Mutating a nanobody against archaeal ribosomal protein uL13

The target is the archaeal large ribosomal subunit protein uL13: MKVINAEGKVLGRLASEVAEIARDGEEVAVVNSSKAVISGDEKNVKEKYQQKYERGRRDTGPYYPKRADKILKRTIRNMLPFKESDGREQFKNVKTYLGIPERMEEEVEEAEAKEGDDLKHRNYVKLGEVSEFIGGAE

The starting nanobody, numbered sequentially, is: EVQLVESGGGLVQPGGSLTLSCAASGFTVDLNNMAWYRQAPGKKRELVAGIDAFDITYYMDSVKGRFTISRDNAKNSVYLQMNSLRAEDTAVYYCAARDDYDPDIDYWGQGTLVTVSS

Co-folded model of the target and the binder:
Amino acid sequence: MKVINAEGKVLGRLASEVAEIARDGEEVAVVNSSKAVISGDEKNVKEKYQQKYERGRRDTGPYYPKRADKILKRTIRNMLPFKESDGREQFKNVKTYLGIPERMEEEVEEAEAKEGDDLKHRNYVKLGEVSEFIGGAE
Amino acid sequence: EVQLVESGGGLVQPGGSLTLSCAASGFTVDLNNMAWYRQAPGKKRELVAGIDAFDITYYMDSVKGRFTISRDNAKNSVYLQMNSLRAEDTAVYYCAARDDYDPDIDYWGQGTLVTVSS
């Protein structure tokens, strides 16, 4: 099992890297999910996730997740093949965590994904801040 | 009653460009995971590119830098801009959607043929 640190990594790039590991059939755990970053203006990003959460809230079915680790997991899922192309089996290889489980502390590797501080504009918001804004923080 | 209708396929020379379109009805493209798949004769269908409700995109390695997926919410449509086309890009291209809340629900178009040939 690979254990990948999300801290400081751009969400879309991180999710793409993790999805490739899962497509290759390897188990992958992503830790520090709340410390991943989303490129863009903080207000615009928060409002976009709030709108998605509110639309799901009006239905009786499943809701869009509010916790940072679940949001990250959903982003990764959206990069895997649909059910008819083995995507379910690949998704079973992915686990996400808010922090670092004690059993994994010595196995943590850095993602290759671009960091928020390497962005041209350095305009980003932490996934944990998005989660808190939409009501998913503890 | 969900329908996905692809268009824009055709014959193109290597190095050329093509834009595929996918018009959706019966749901909105901004609420779902939208994707393009392709299937060449005798090969498994493969995920080419995807875009989620937050405009986060995915591309298979062989098309990165050449293909661009985009969405127009006003037209309820998804596009695949294909540049620098190669013979190995020859396939039937399918527009697909996955329900963002229930991943067991997906929808598929009938496909549009892209042929890259001299």

Every structure and binding outcome here is a prediction, and none is a measurement.

The first step is Y58F+D106E. In CDR2, Y58 hydrogen bonds to target R23 and rests against it and M79, while D106 in CDR3 lies on target F82 and K83. Predicted affinity is higher, and both mutations are kept. F58 retains only the M79 contact, and E106 keeps both partners despite approaching the target's acidic E84. These contacts offer no clear explanation for the gain.

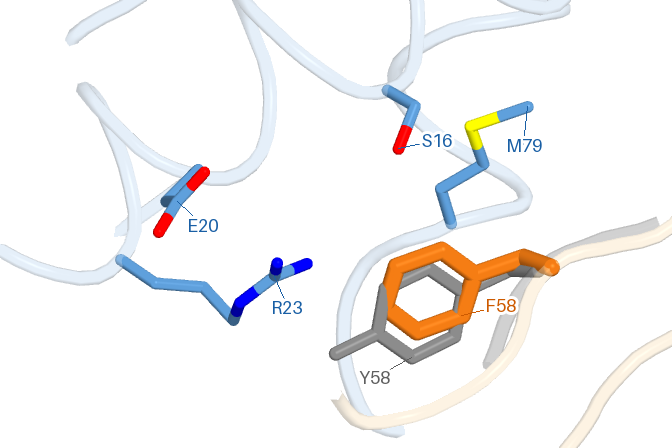
Y58F, with the old side chain gray, the new one orange, and target E20, R23 and M79 blue. In every panel, a dashed line is a polar contact in that particular model; the text counts only contacts that most of the models share.

Next is V29I+L31N in CDR1. V29 has no stable partner, whereas L31 leans on target R55 and makes a backbone hydrogen bond to K52. The pair is computed to be strongly unfavorable and is dropped. The nanobody shifts, neither new residue holds a contact, and binder R98 loses its bond to the target L80 backbone. Either mutation could have disturbed the loop.

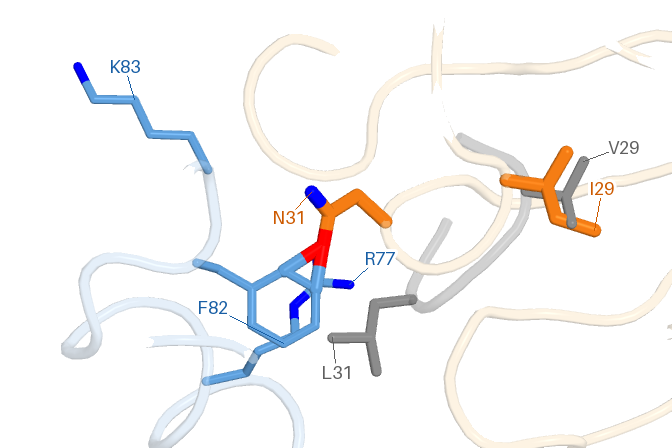
V29I+L31N, with the old binder overlaid on the new pose beside target R77, F82 and K83.

L31N+R98Q replaces the same leucine along with R98 in CDR3, which lies against target F82 and hydrogen bonds to the backbone of R77, L80 and P81. Predicted affinity is much lower. No reliable binding pose emerges, so there are no new contacts to inspect. Plausibly, glutamine cannot bridge several backbone carbonyls as arginine does.

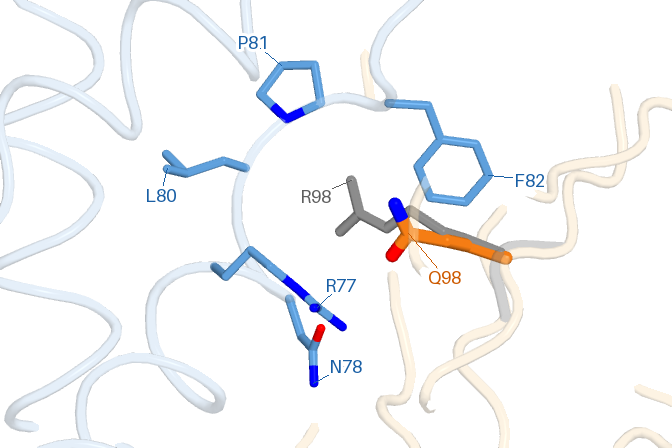
R98Q overlaid on the earlier pose, with target R77, L80, P81 and F82.

L31I+F54H+E106S spans all three loops. L31 touches target K52 and R55, F54 sits among target K48, Y49, K52 and Y64, and E106 meets target F82 and K83. The step is predicted to be severely deleterious, and the nanobody again cannot be placed reliably. A smaller, more polar histidine may fit poorly among tyrosine rings and lysine stems, though its effect is not isolated.

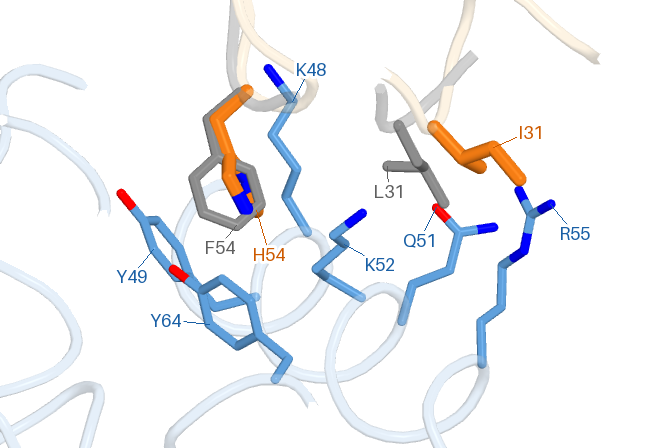
L31I+F54H overlaid on the earlier pose, with target K48, Y49, K52, R55 and Y64.

In D30Y+A53D+D104S, D30 in CDR1 starts without a steady contact, A53 in CDR2 grazes target K52, and D104 in CDR3 forms a salt bridge with target R88. The modelled interface deteriorates sharply. D53 gains a salt bridge to K52, S104 trades R88 for a backbone bond to target K83, and Y30 finds no partner. The cost of stripping water from D53 might outweigh its new bridge, but the contacts hardly explain so large a loss.

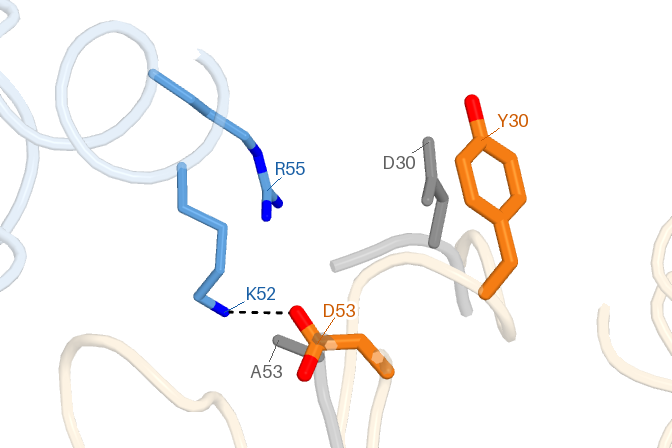
D30Y+A53D with target K52 and R55.

A53I+E106D enlarges the alanine beside target K52 and shortens the glutamate on target F82 and K83. This is predicted to be neutral, so the best design so far remains Y58F+D106E. I53 makes a backbone bond to K52, while D106 lets go of K83 and binder D100 loses its hold on K52. Gains and losses may cancel.

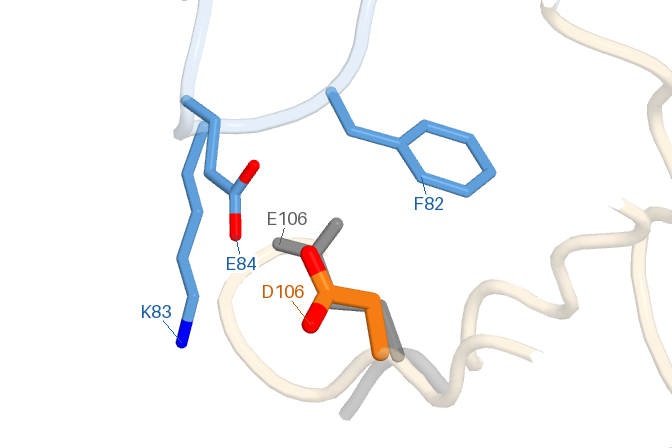
E106D with target F82, K83 and E84.

F54V+A96R+P103D changes the ring lying on target K48, Y49, K52 and Y64, plus two CDR3 residues: A96 on target F82 and P103 on target R77. Predicted affinity is lower. V54 reaches only Y49 and K52, and R96 loses F82, although D103 touches F82 and forms a salt bridge with R77. The added charge pair probably fails to repay the lost nonpolar packing.

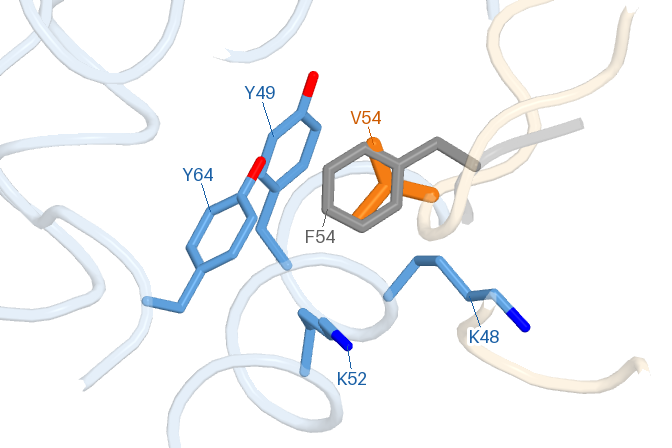
F54V with target K48, Y49, K52 and Y64.

D100G+Y101H alters the middle of CDR3. D100 forms salt bridges with target K52, R74 and R77 and a hydrogen bond with N78. Y101 nestles against target K52, R55, G56, Y63 and Y64. Predicted affinity is essentially unchanged, and the pair is not kept. G100 makes only glancing contact, while H101 touches Y63 and bonds to the target G61 backbone. Binder D30 picks up a salt bridge to K52, which may compensate.

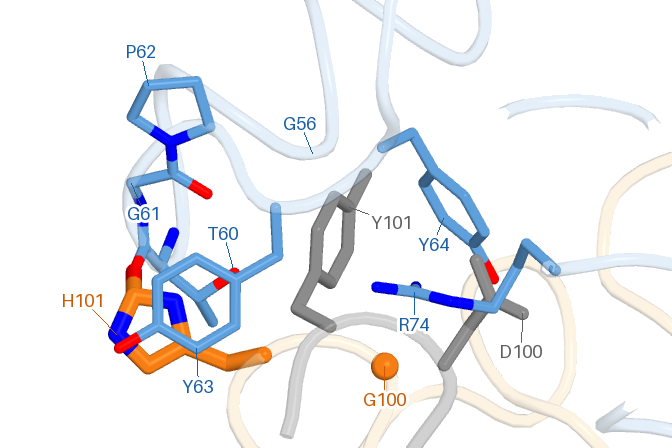
D100G+Y101H with target G61, Y63, Y64 and R74.

Then comes L31N+N33V+D99N. L31 contacts target K52 and R55, its CDR1 neighbor N33 hydrogen bonds to target N78, and D99 in CDR3 brushes target R77. The combination is predicted to be neutral and is set aside. V33 fits against N78 and target F82, but N31 only skims K52 and N99 has no lasting partner. Extra packing at 33 may offset weaker contact at 31.

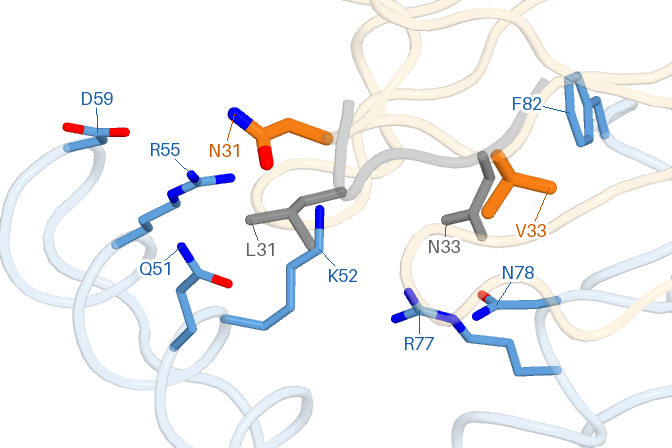
L31N+N33V with target K52, R55, N78 and F82.

D30W+D100A removes two acids, the unengaged D30 and the D100 that bridges target K52, R74 and R77. The result is computed to be unfavorable. W30 scarcely reaches K52, and A100 keeps just a backbone bond to R74. Since the G100 variant held up without those bridges, their loss alone is an incomplete explanation. Here, perhaps, it matters that D30 is unavailable to take over K52.

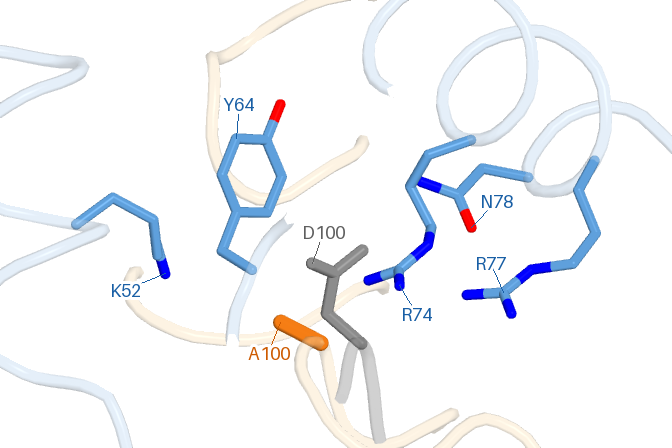
D100A with target K52, R74, R77 and N78.

L31N+N33V+D102N revisits the CDR1 residues on target K52, R55 and N78, now with D102, a CDR3 residue in faint contact with target P62. The modelled interface improves, making this the best design so far. N31 bonds to K52 through both backbone and side chain while resting on R55, V33 covers N78 and target F82, and N102 stays peripheral. The D99N version differs only in which aspartate becomes asparagine, so that choice matters, possibly by influencing how the loops settle.

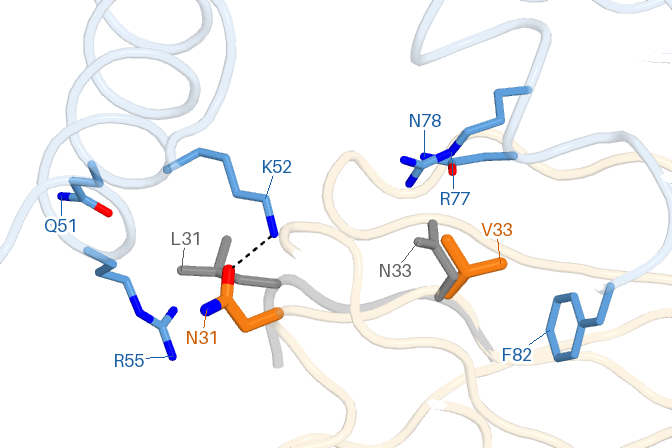
L31N+N33V beside target K52, R55, R77, N78 and F82.

On this background comes D100V+Y101L+P103Y. D100 pairs with target K52, R74 and R77, Y101 lies on target K52, G56, Y63 and Y64, and P103 touches R77. The step is predicted to be deleterious. V100 meets Y64, L101 reaches only target P62, and Y103 lies along R74 and R77 and bonds to target N78. These contacts seem insufficient to replace the salt bridges and the ring at 101.

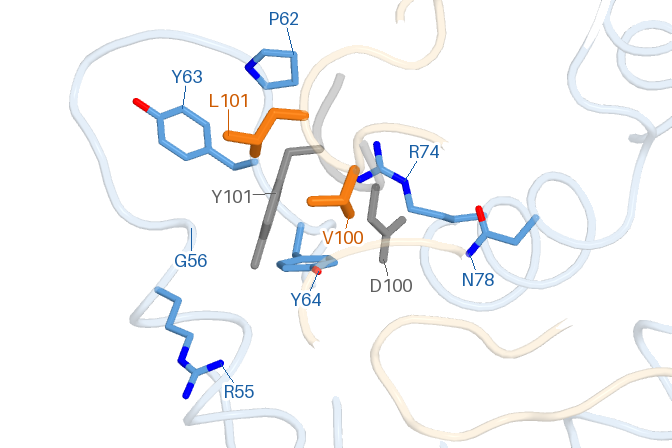
D100V+Y101L with target P62, Y63, Y64 and R74.

N31T+R98P swaps out the asparagine on target K52 and R55 and the arginine that holds target F82 and the R77 backbone. Predicted affinity is far lower. The nanobody repositions, T31 keeps only a backbone bond to K52, P98 touches target N78, and binder V33 loses its packing. Proline cannot donate arginine's hydrogen bonds and may distort CDR3. Both replacements of R98 fare badly, although each accompanies a mutation at 31.

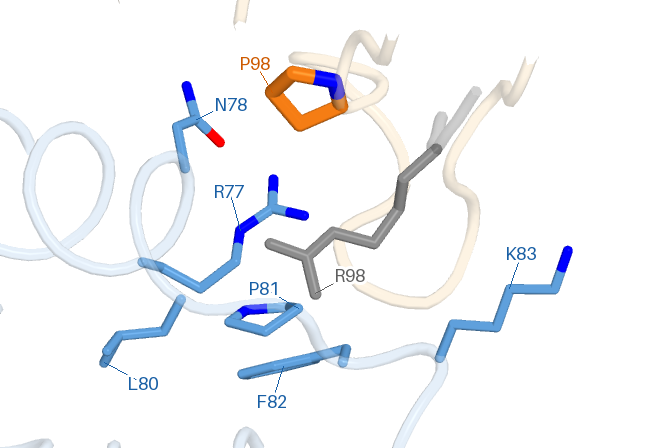
R98P with target R77, N78 and F82.

F58M+Y101L exchanges two aromatics for aliphatic side chains. F58 rests on target N78 and M79, while Y101 contacts target Y63 and Y64 and bonds to the K52 and G56 backbone. The modelled interface deteriorates greatly. M58 retains only M79, and L101 touches target R55, G56 and Y64 without hydrogen bonding. Both L101 variants lose ground, suggesting a preference for a polar ring there.

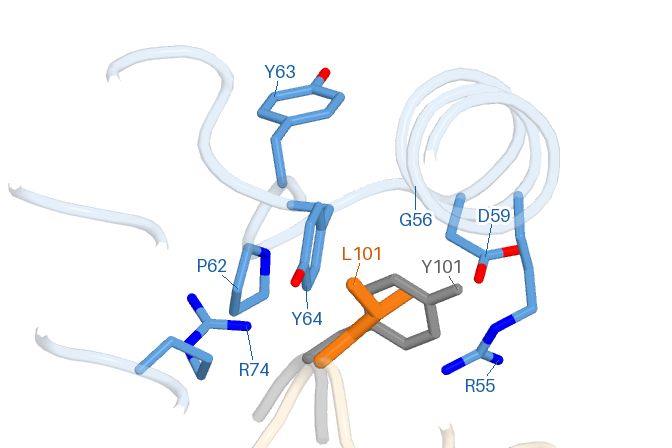
Y101L with target R55, G56, Y63 and Y64.

N31L+T57I+E106D restores two starting residues and changes T57 in CDR2, which has no consistent partner. N31 bonds to target K52, and E106 lies on target F82 and K83, bonding to the latter's backbone. This is computed to be unfavorable. L31 lacks the side-chain bond, D106 loses K83, and I57 remains uninvolved. Aspartate's shorter reach and the missing amide may both contribute.

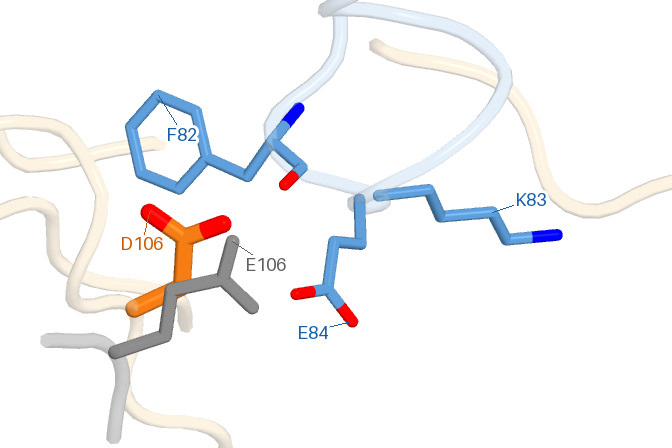
E106D beside target F82, K83 and E84.

D52N+D99G changes two lightly engaged binder acids, D52 in CDR2 near target T75 and N78, and D99 near target R77. Predicted affinity is lower. N52 gains a hydrogen bond to N78, but G99 has no stable contact and binder D100 loses its salt bridge to R77. Glycine may loosen CDR3, or less negative charge may suit this basic surface poorly.

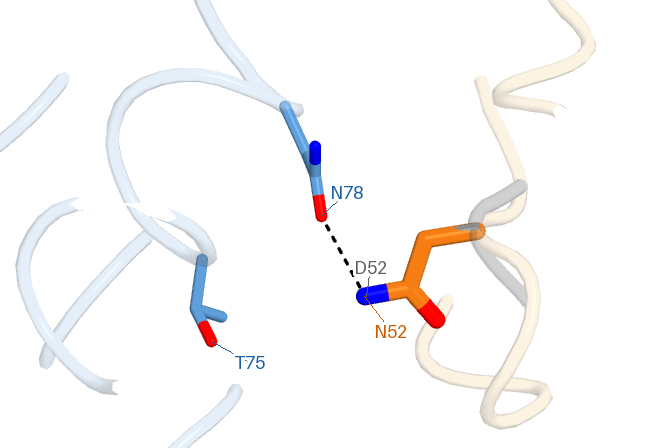
D52N with target T75 and N78.

The best design overall carries L31N+N33V+Y58F+D102N+D106E, with a confidently modelled interface and much higher predicted affinity than the start: EVQLVESGGGLVQPGGSLTLSCAASGFTVDNNVMAWYRQAPGKKRELVAGIDAFDITFYMDSVKGRFTISRDNAKNSVYLQMNSLRAEDTAVYYCAARDDYNPDIEYWGQGTLVTVSS

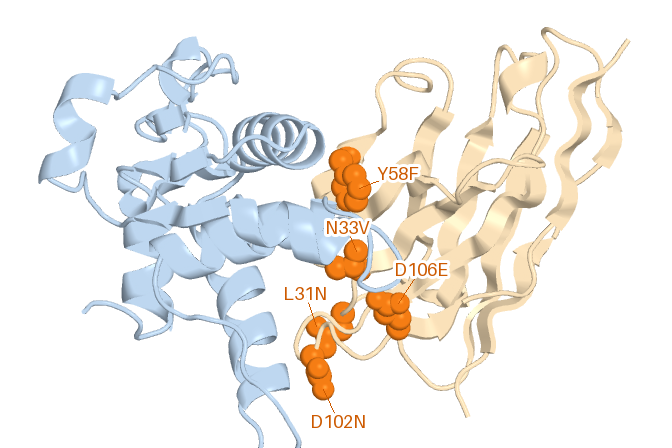
The final complex, with the target pale blue, the binder pale orange and the mutated side chains as orange spheres.

The predictions favor a binder that surrounds target F82, here with V33, Y37, A96, R98, E106 and W108. They favor arginine at binder position 98 for bonding to the target backbone, and glutamate at 106 beside target K83. Around target K52 and Y64, they favor phenylalanine at 54, a ring that can hydrogen bond at 101 and, in the right context, asparagine at 31. Binder F58 covers target M79, and D100 complements target K52, R74 and R77, although one variant does about as well without it.

The designs predicted to suffer include those that replace R98, shrink F54, put leucine at 101 or remove the acids at 30 and 100 together, and a new salt bridge is no guarantee of a gain. Because every step combines mutations, these preferences are inferences about individual positions.